The site on this target, a TsaA-like domain-containing protein, poses a mixed chemical problem. Hydrophobic side chains on its strands and loops lie among lysines and exposed backbone groups, so a binder has to cover nonpolar surface while accommodating charges and hydrogen-bonding partners.

Target sequence: MKKITYYPIGIIYSPHYKIEGTPIQPVAAKGIKGKVKVFEKYKDGLKSLELFSHLFLIYIFNKVKNIQLTTKPFLDNQEHGIFSVRAPTRPNKIGISIVRLEKIEGNILHVIDVDILDKSPLLDIKPFVPEFDNRQNATSGWMKKDEDEIESKRDDGRFKD

Starting design, a 63-residue minibinder: GRSENWEYVYELEVHVPREAAEEFLRAMLEFLEENFGDRESELYVEVKPEGDYVYILIEFGAR

Predicted starting complex, target first:
Amino acid sequence: MKKITYYPIGIIYSPHYKIEGTPIQPVAAKGIKGKVKVFEKYKDGLKSLELFSHLFLIYIFNKVKNIQLTTKPFLDNQEHGIFSVRAPTRPNKIGISIVRLEKIEGNILHVIDVDILDKSPLLDIKPFVPEFDNRQNATSGWMKKDEDEIESKRDDGRFKD
Amino acid sequence: GRSENWEYVYELEVHVPREAAEEFLRAMLEFLEENFGDRESELYVEVKPEGDYVYILIEFGAR
């Protein structure tokens, strides 16, 4: 079998310096700024990227643990398969996050809503395109309780107004 | 050593552009030092030039 290997295209820098305390959920990363440094070899690939407001970042988790095919996520004590969670203890350690693009300066992207550990290797960038990527009728599985939970912003209501 | 029962295991095997290899390796090693620098650990690093790229293998364990 041919070996699949990675060619990182850059490095992600964020204020999440430690494995402990890095946001597990995207909402915990709202407003957090970071920088994506794309290696000079790939700089021309950034042409026109400034026209998009949001990007997918595809990266390698720097978080280090053995692979766990089932896990108990932070917000739920029930065990779920690794492909039903976004945890880093997965076979190929690939992470995906959506960030907001603030600006590009040369080979450095200034991004917001970064939930990615500092110094994570960057594998790829894709633009987020609402017409392609939104799914209006999608459901959230075990991460939402059921249809009754849609009305229940109050159930997240530790911090109700 | 005693046991090879590491609490933390890190393995990265990549090809990085030659001109970026030093920066990339430094960033990865700084990450390991920042997170595990005060723990018992073992580090193995392999660096091999391969044309326009540098092959980098990092194997790390800590407890």

Every structure and every effect on binding here is computed, not measured, and reflects how a structure prediction model judges the interface. The binder meets the target mainly through its first strand and first helix. All mutations are in the binder, and each trial is made on the running best, initially the starting design.

## Trial 1: positions 11 and 53

Changing glutamate 11 to isoleucine and tyrosine 53 to aspartate gives a large predicted loss. Tyr53, on the third strand, lies against target Tyr7 and Lys41 and hydrogen-bonds to target Tyr42. Asp53 offers only a salt bridge to that lysine, probably a poor substitute for an aromatic surface. Position 11 gives up just a glancing contact with target Lys93, though its share of the loss is unknown.

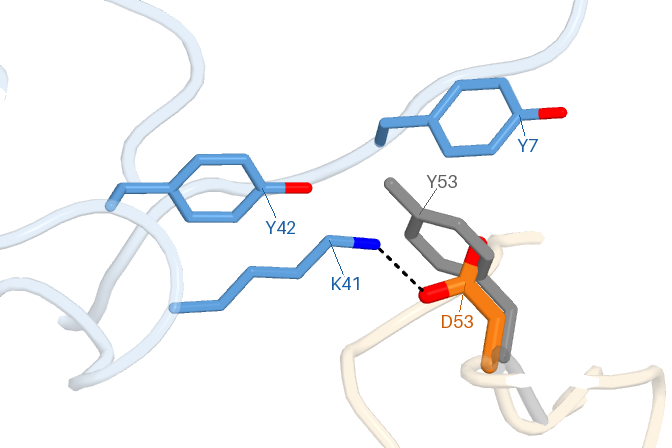
Tyrosine 53 to aspartate near target Tyr7, Lys41 and Tyr42, with the old side chain gray, the new one orange and target residues blue. In every panel, a dashed line is a polar contact in that particular model; the text follows the consensus of the predictions, so the two can differ.

## Trial 2: positions 13 and 14

With glutamate 13 to threonine and valine 14 to isoleucine, the predicted effect is negative. Thr13 drops the first strand's salt bridge to target Lys3, while Ile14 rests on target Pro8 just as valine does. The added bulk finds no new partner, but the contacts do not settle which mutation is responsible.

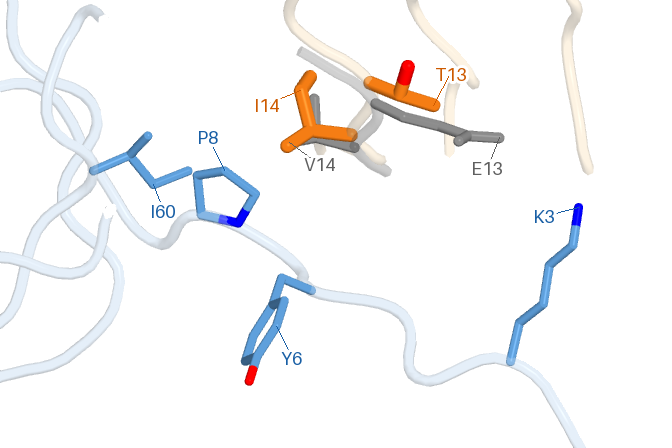
Glutamate 13 to threonine and valine 14 to isoleucine, with target Lys3, Tyr6, Pro8 and Ile60.

## Trial 3: positions 14 and 20

Valine 14 to leucine with alanine 20 to valine is predicted to be severely damaging. Leu14 reaches beyond target Pro8 to Tyr6, Ile60 and Pro121, and Val20 in the helix still touches target Phe39. However, binder Val16 and Phe24 both lose that phenylalanine. Larger side chains may wedge this hydrophobic cluster apart.

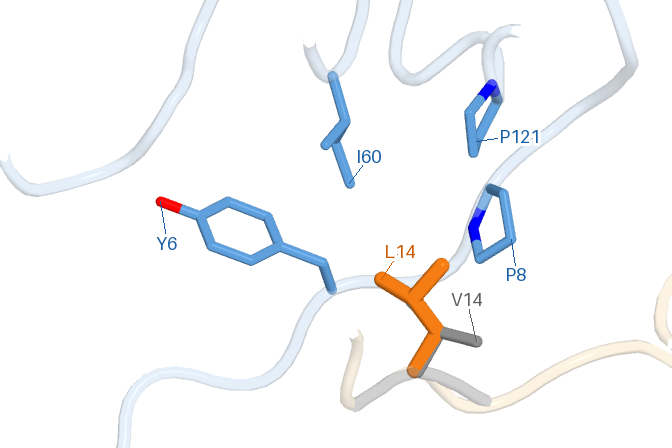
Valine 14 to leucine, with target Tyr6, Pro8, Ile60 and Pro121.

## Trial 4: positions 28 and 34

Methionine 28 to arginine and glutamate 34 to serine, both in the helix, are predicted to be tolerated. Arg28 keeps methionine's contact with target Pro121 and trades packing on target Lys119 for a hydrogen bond to its backbone. Ser34 loses a salt bridge to that lysine but also removes a negative charge near target Asp118, so the changes may cancel. Neither mutation is kept.

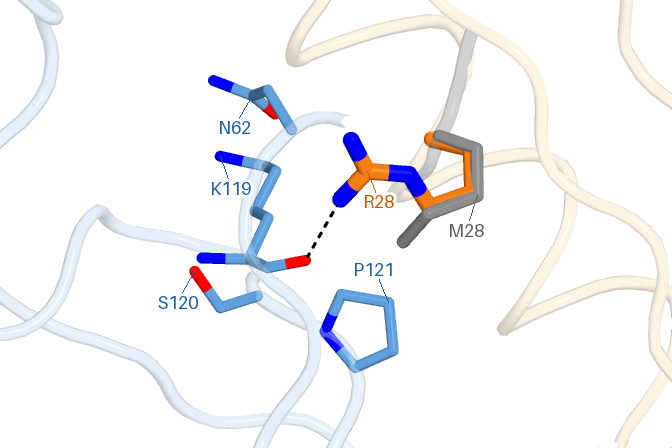
Methionine 28 to arginine, with target Asn62, Lys119, Ser120 and Pro121.

## Trial 5: positions 23 and 35

A predicted loss follows from glutamate 23 to alanine and asparagine 35 to threonine. Both helix positions disengage: Ala23 cannot pair with target Lys37, and Thr35 lacks asparagine's hydrogen bonds to the backbone of target Tyr17 and Ile19. Binder Phe31 also loses target Ile19 and Leu117, suggesting that these polar contacts help seat the helix.

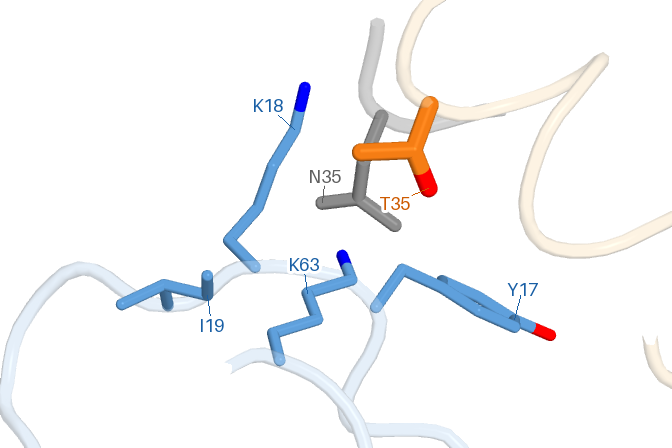
Asparagine 35 to threonine, with target Tyr17, Lys18, Ile19 and Lys63.

## Trial 6: positions 15 and 35

Histidine 15 to lysine and asparagine 35 to glutamine leave predicted binding about level. Lys15 gives up a hydrogen bond to target Thr5, but still lies on target Thr5 and Tyr7 and pairs with the backbone of target Tyr6. Gln35, unlike threonine, retains an amide and the bonds to target Tyr17 and Ile19. The running best stays unchanged.

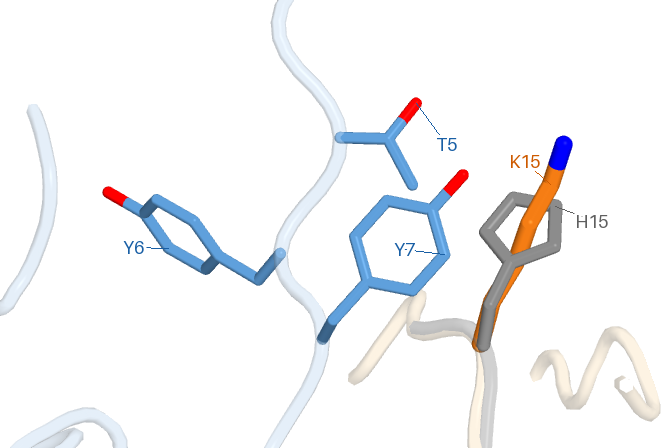
Histidine 15 to lysine, with target Thr5, Tyr6 and Tyr7.

## Trial 7: positions 10 and 13

For tyrosine 10 to phenylalanine and glutamate 13 to arginine, the predicted effect is neutral. Phe10 loses the hydrogen bond to target Asn62 but keeps the packing and adds target Val64. Arg13 lies against target Lys3, replacing a salt bridge with like charges. That bridge thus seems dispensable, which weakens it as the explanation for trial 2. The pair is set aside.

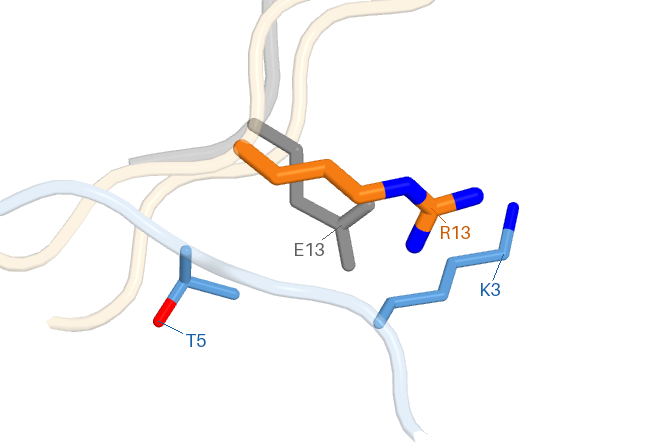
Glutamate 13 to arginine, with target Lys3 and Thr5.

## Trial 8: positions 24 and 36

Phenylalanine 24 to leucine with phenylalanine 36 to tyrosine is predicted to be damaging. From the helix, Phe24 spans target Pro8, Ile11, Phe39 and Pro121, whereas leucine reaches only Ile11 and Pro121. Tyr36 merely grazes target Ile19 and Val64, and binder Val16 also leaves target Phe39. Thinner hydrophobic coverage across these positions is a plausible cause.

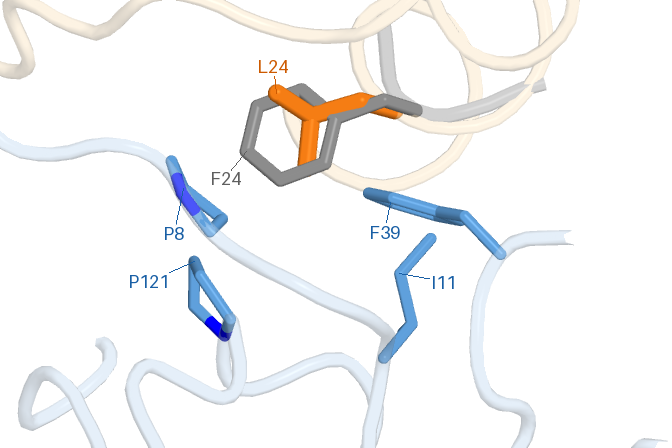
Phenylalanine 24 to leucine, with target Pro8, Ile11, Phe39 and Pro121.

## Trial 9: positions 11 and 12

Glutamate 11 to arginine and leucine 12 to valine bring neither a predicted gain nor a loss. Neither strand residue now contacts the target steadily, so the brush with target Lys93 and the packing on target Ile60 appear expendable. This tolerance at position 11 points tentatively to Asp53 in trial 1. Neither mutation carries forward.

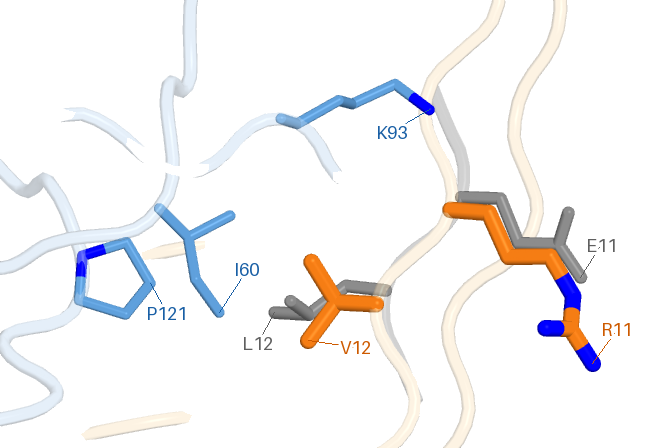
Glutamate 11 to arginine and leucine 12 to valine, with target Ile60, Lys93 and Pro121.

## Trial 10: positions 24 and 34

The design is predicted to tolerate phenylalanine 24 to valine with glutamate 34 to tyrosine. Val24 loses both target prolines but holds target Ile11 and, unlike leucine, Phe39. Tyr34 lies along target Tyr17 and Lys18, and binder Glu19 and Glu23 gain hydrogen bonds, which may compensate. A ring at position 24 is apparently not essential. The running best is retained.

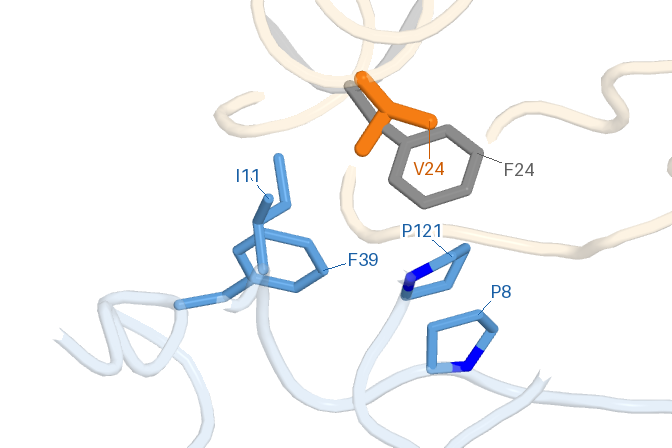
Phenylalanine 24 to valine, with target Pro8, Ile11, Phe39 and Pro121.

## Trial 11: positions 12 and 31

The predicted effect of leucine 12 to proline and phenylalanine 31 to leucine is negative. Leu31 keeps target Asn62, Leu117 and Lys119 but misses Ile19. Pro12 loses target Ile60, as the tolerated valine does. Proline also lacks a backbone NH and suits strands poorly, so strand distortion is a reasonable suspect.

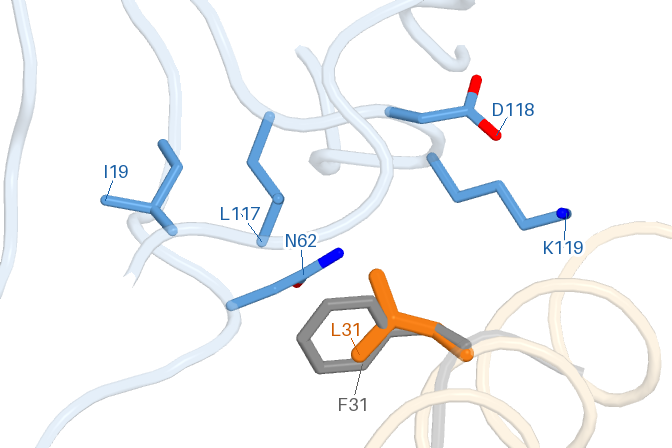
Phenylalanine 31 to leucine, with target Ile19, Asn62, Leu117 and Lys119.

## Trial 12: positions 15 and 27

Histidine 15 to lysine together with alanine 27 to valine yields a predicted gain. Lys15 behaves as in trial 6. In the helix, Val27 keeps alanine's contact with target Lys119 and extends to target Ile11, plausibly filling spare room beside the hydrophobic cluster. Valine is the likelier contributor, although it is not tested alone. Both mutations enter the running best.

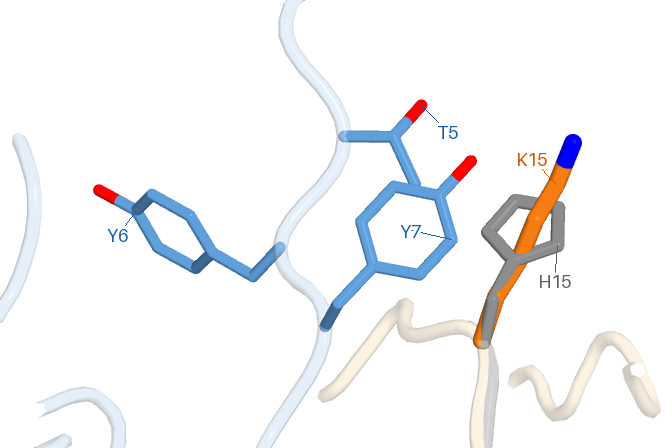
Histidine 15 to lysine, with target Thr5, Tyr6 and Tyr7.

## Trial 13: positions 8 and 16

With tyrosine 8 to methionine and valine 16 to phenylalanine, the predicted effect is strongly negative. In the running best, Tyr8 covers target Val64 and Val16 sits against target Pro8 and Phe39. The mutant cannot be placed reliably on the target, so there are no new contacts to interpret. Crowding by Phe16 is possible but unconfirmed.

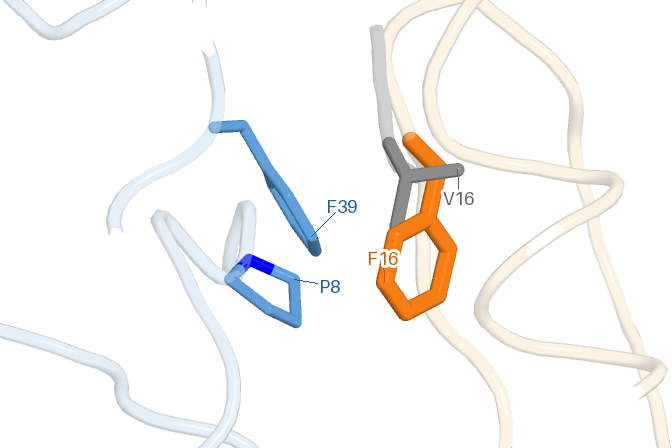
Valine 16 to phenylalanine, with target Pro8 and Phe39.

## Trial 14: positions 15 and 34

Lysine 15 to arginine and glutamate 34 to asparagine make little predicted difference. Arg15 hydrogen-bonds to target Thr5 and preserves the backbone pairing with target Tyr6. Asn34 makes a backbone hydrogen bond to target Lys18, shedding both the attraction to target Lys119 and the repulsion from target Asp118, again perhaps an even trade. Neither is adopted.

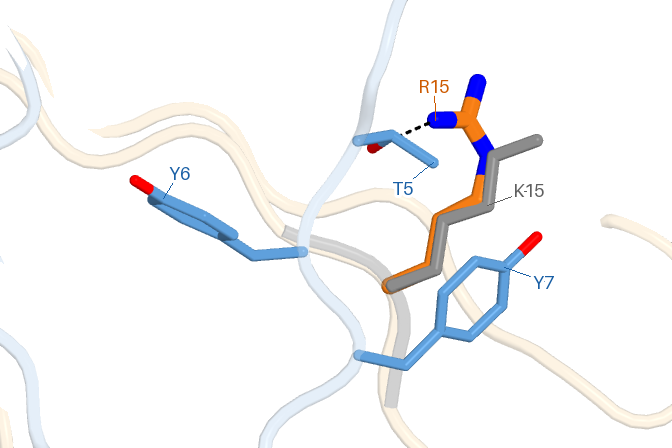
Lysine 15 to arginine, with target Thr5, Tyr6 and Tyr7.

## Trial 15: positions 12 and 15

Combining leucine 12 to tryptophan with lysine 15 to arginine produces a predicted loss. Arg15 repeats its contacts from trial 14, so suspicion falls on Trp12. The indole leaves target Ile60 and Pro121 and hydrogen-bonds to target Asn62, while binder Tyr10 loses its own bond there. The ring may be too large for leucine's place.

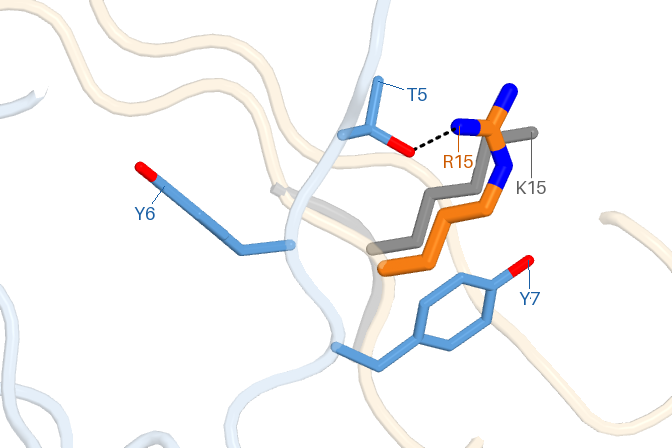
Lysine 15 to arginine, with target Thr5, Tyr6 and Tyr7.

## Trial 16: positions 9 and 15

Valine 9 to glutamate and lysine 15 to phenylalanine are predicted to be tolerated. Glu9 loses a backbone hydrogen bond to target Val64 and only skims the loop there. Phe15 matches lysine's contacts with target Thr5, Tyr6 and Tyr7, suggesting that backbone pairing matters more here than side-chain chemistry. The running best stands.

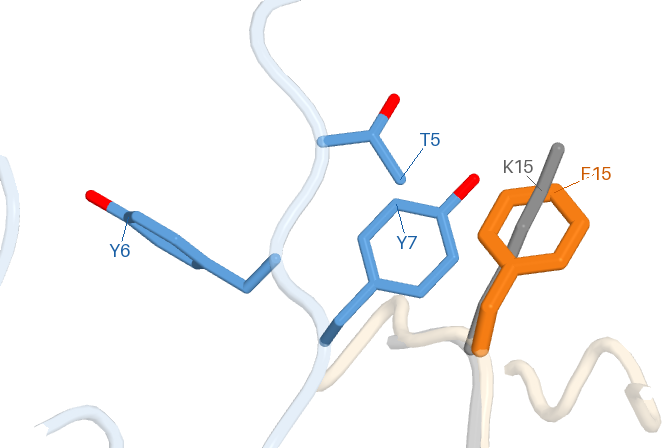
Lysine 15 to phenylalanine, with target Thr5, Tyr6 and Tyr7.

## Trial 17: positions 35 and 36

Asparagine 35 to glutamine with phenylalanine 36 to methionine is predicted to be advantageous. Gln35 keeps the bond to the backbone of target Tyr17, and Met36 stays on target Val64, but both lose target Ile19, as does binder Phe31. The new contacts lie on the first strand: binder Glu7 pairs with the backbone of target Ile67, Val9 lies against that isoleucine, and Tyr8 meets target Asn66. Flexible methionine may let this end settle closer, though the two mutations are not separated. Both join the running best.

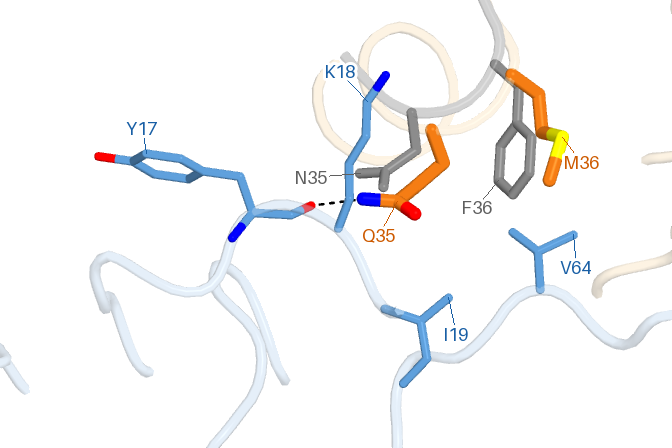
Asparagine 35 to glutamine and phenylalanine 36 to methionine, with target Tyr17, Lys18, Ile19 and Val64.

## Trial 18: positions 12 and 28

For leucine 12 to isoleucine and methionine 28 to isoleucine, the predicted effect is negative. Ile12 keeps target Ile60, and both isoleucines touch target Pro121, so local contacts explain little. Farther away, binder Glu7, Tyr8 and Val9 lose their hold on target Asn66 and Ile67. The changed side-chain shapes may shift the strand slightly.

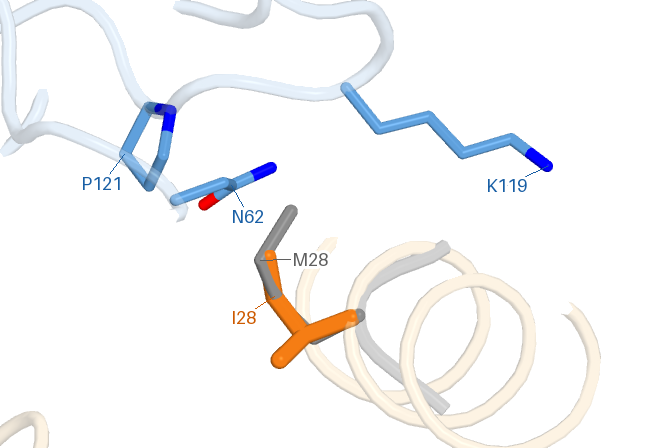
Methionine 28 to isoleucine, with target Asn62, Lys119 and Pro121.

## What the target favors

The best design overall comes from trial 17 and carries Lys15, Val27, Gln35 and Met36. It shows a large predicted gain over the start, with a confidently modelled interface.

Final design: GRSENWEYVYELEVKVPREAAEEFLRVMLEFLEEQMGDRESELYVEVKPEGDYVYILIEFGAR

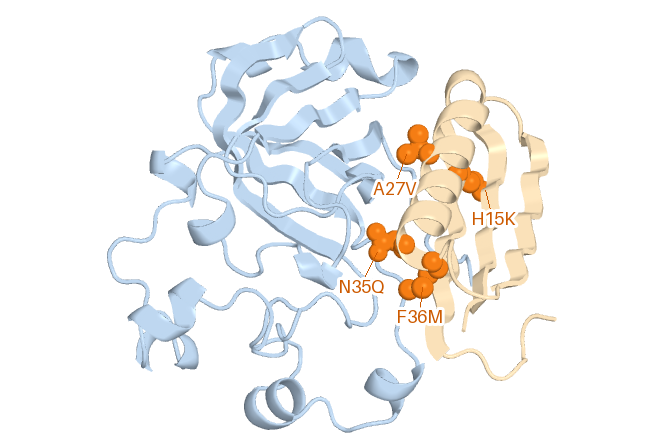
The whole final complex, with the target pale blue, the binder pale orange and side chains that differ from the start as orange spheres.

The predictions favor a closely fitted hydrophobic center on target Pro8, Ile11, Phe39 and Pro121. The binder supplies it with small side chains at Val14, Val16 and Ala20, flanked by Phe24 and Val27. Farther along the helix, Phe31 covers target Leu117 and Lys119, and flexible Met36 meets target Val64.

Around this center, the predictions favor backbone pairing at both ends of the first strand, with target Tyr6 at one and target Lys65 and Ile67 at the other. They also favor an amide at binder position 35 for the backbone of target Tyr17, Glu23 opposite target Lys37, and aromatic Tyr53 against target Tyr7 and Lys41. Binder positions 11, 15 and 34 accept varied chemistry.

Since all mutations come in pairs, the cautions are inferences. The predictions disfavor extra bulk at binder positions 14, 16 and 20, proline or tryptophan at 12, aspartate at 53, and stripping the polar contacts from 23 and 35 together.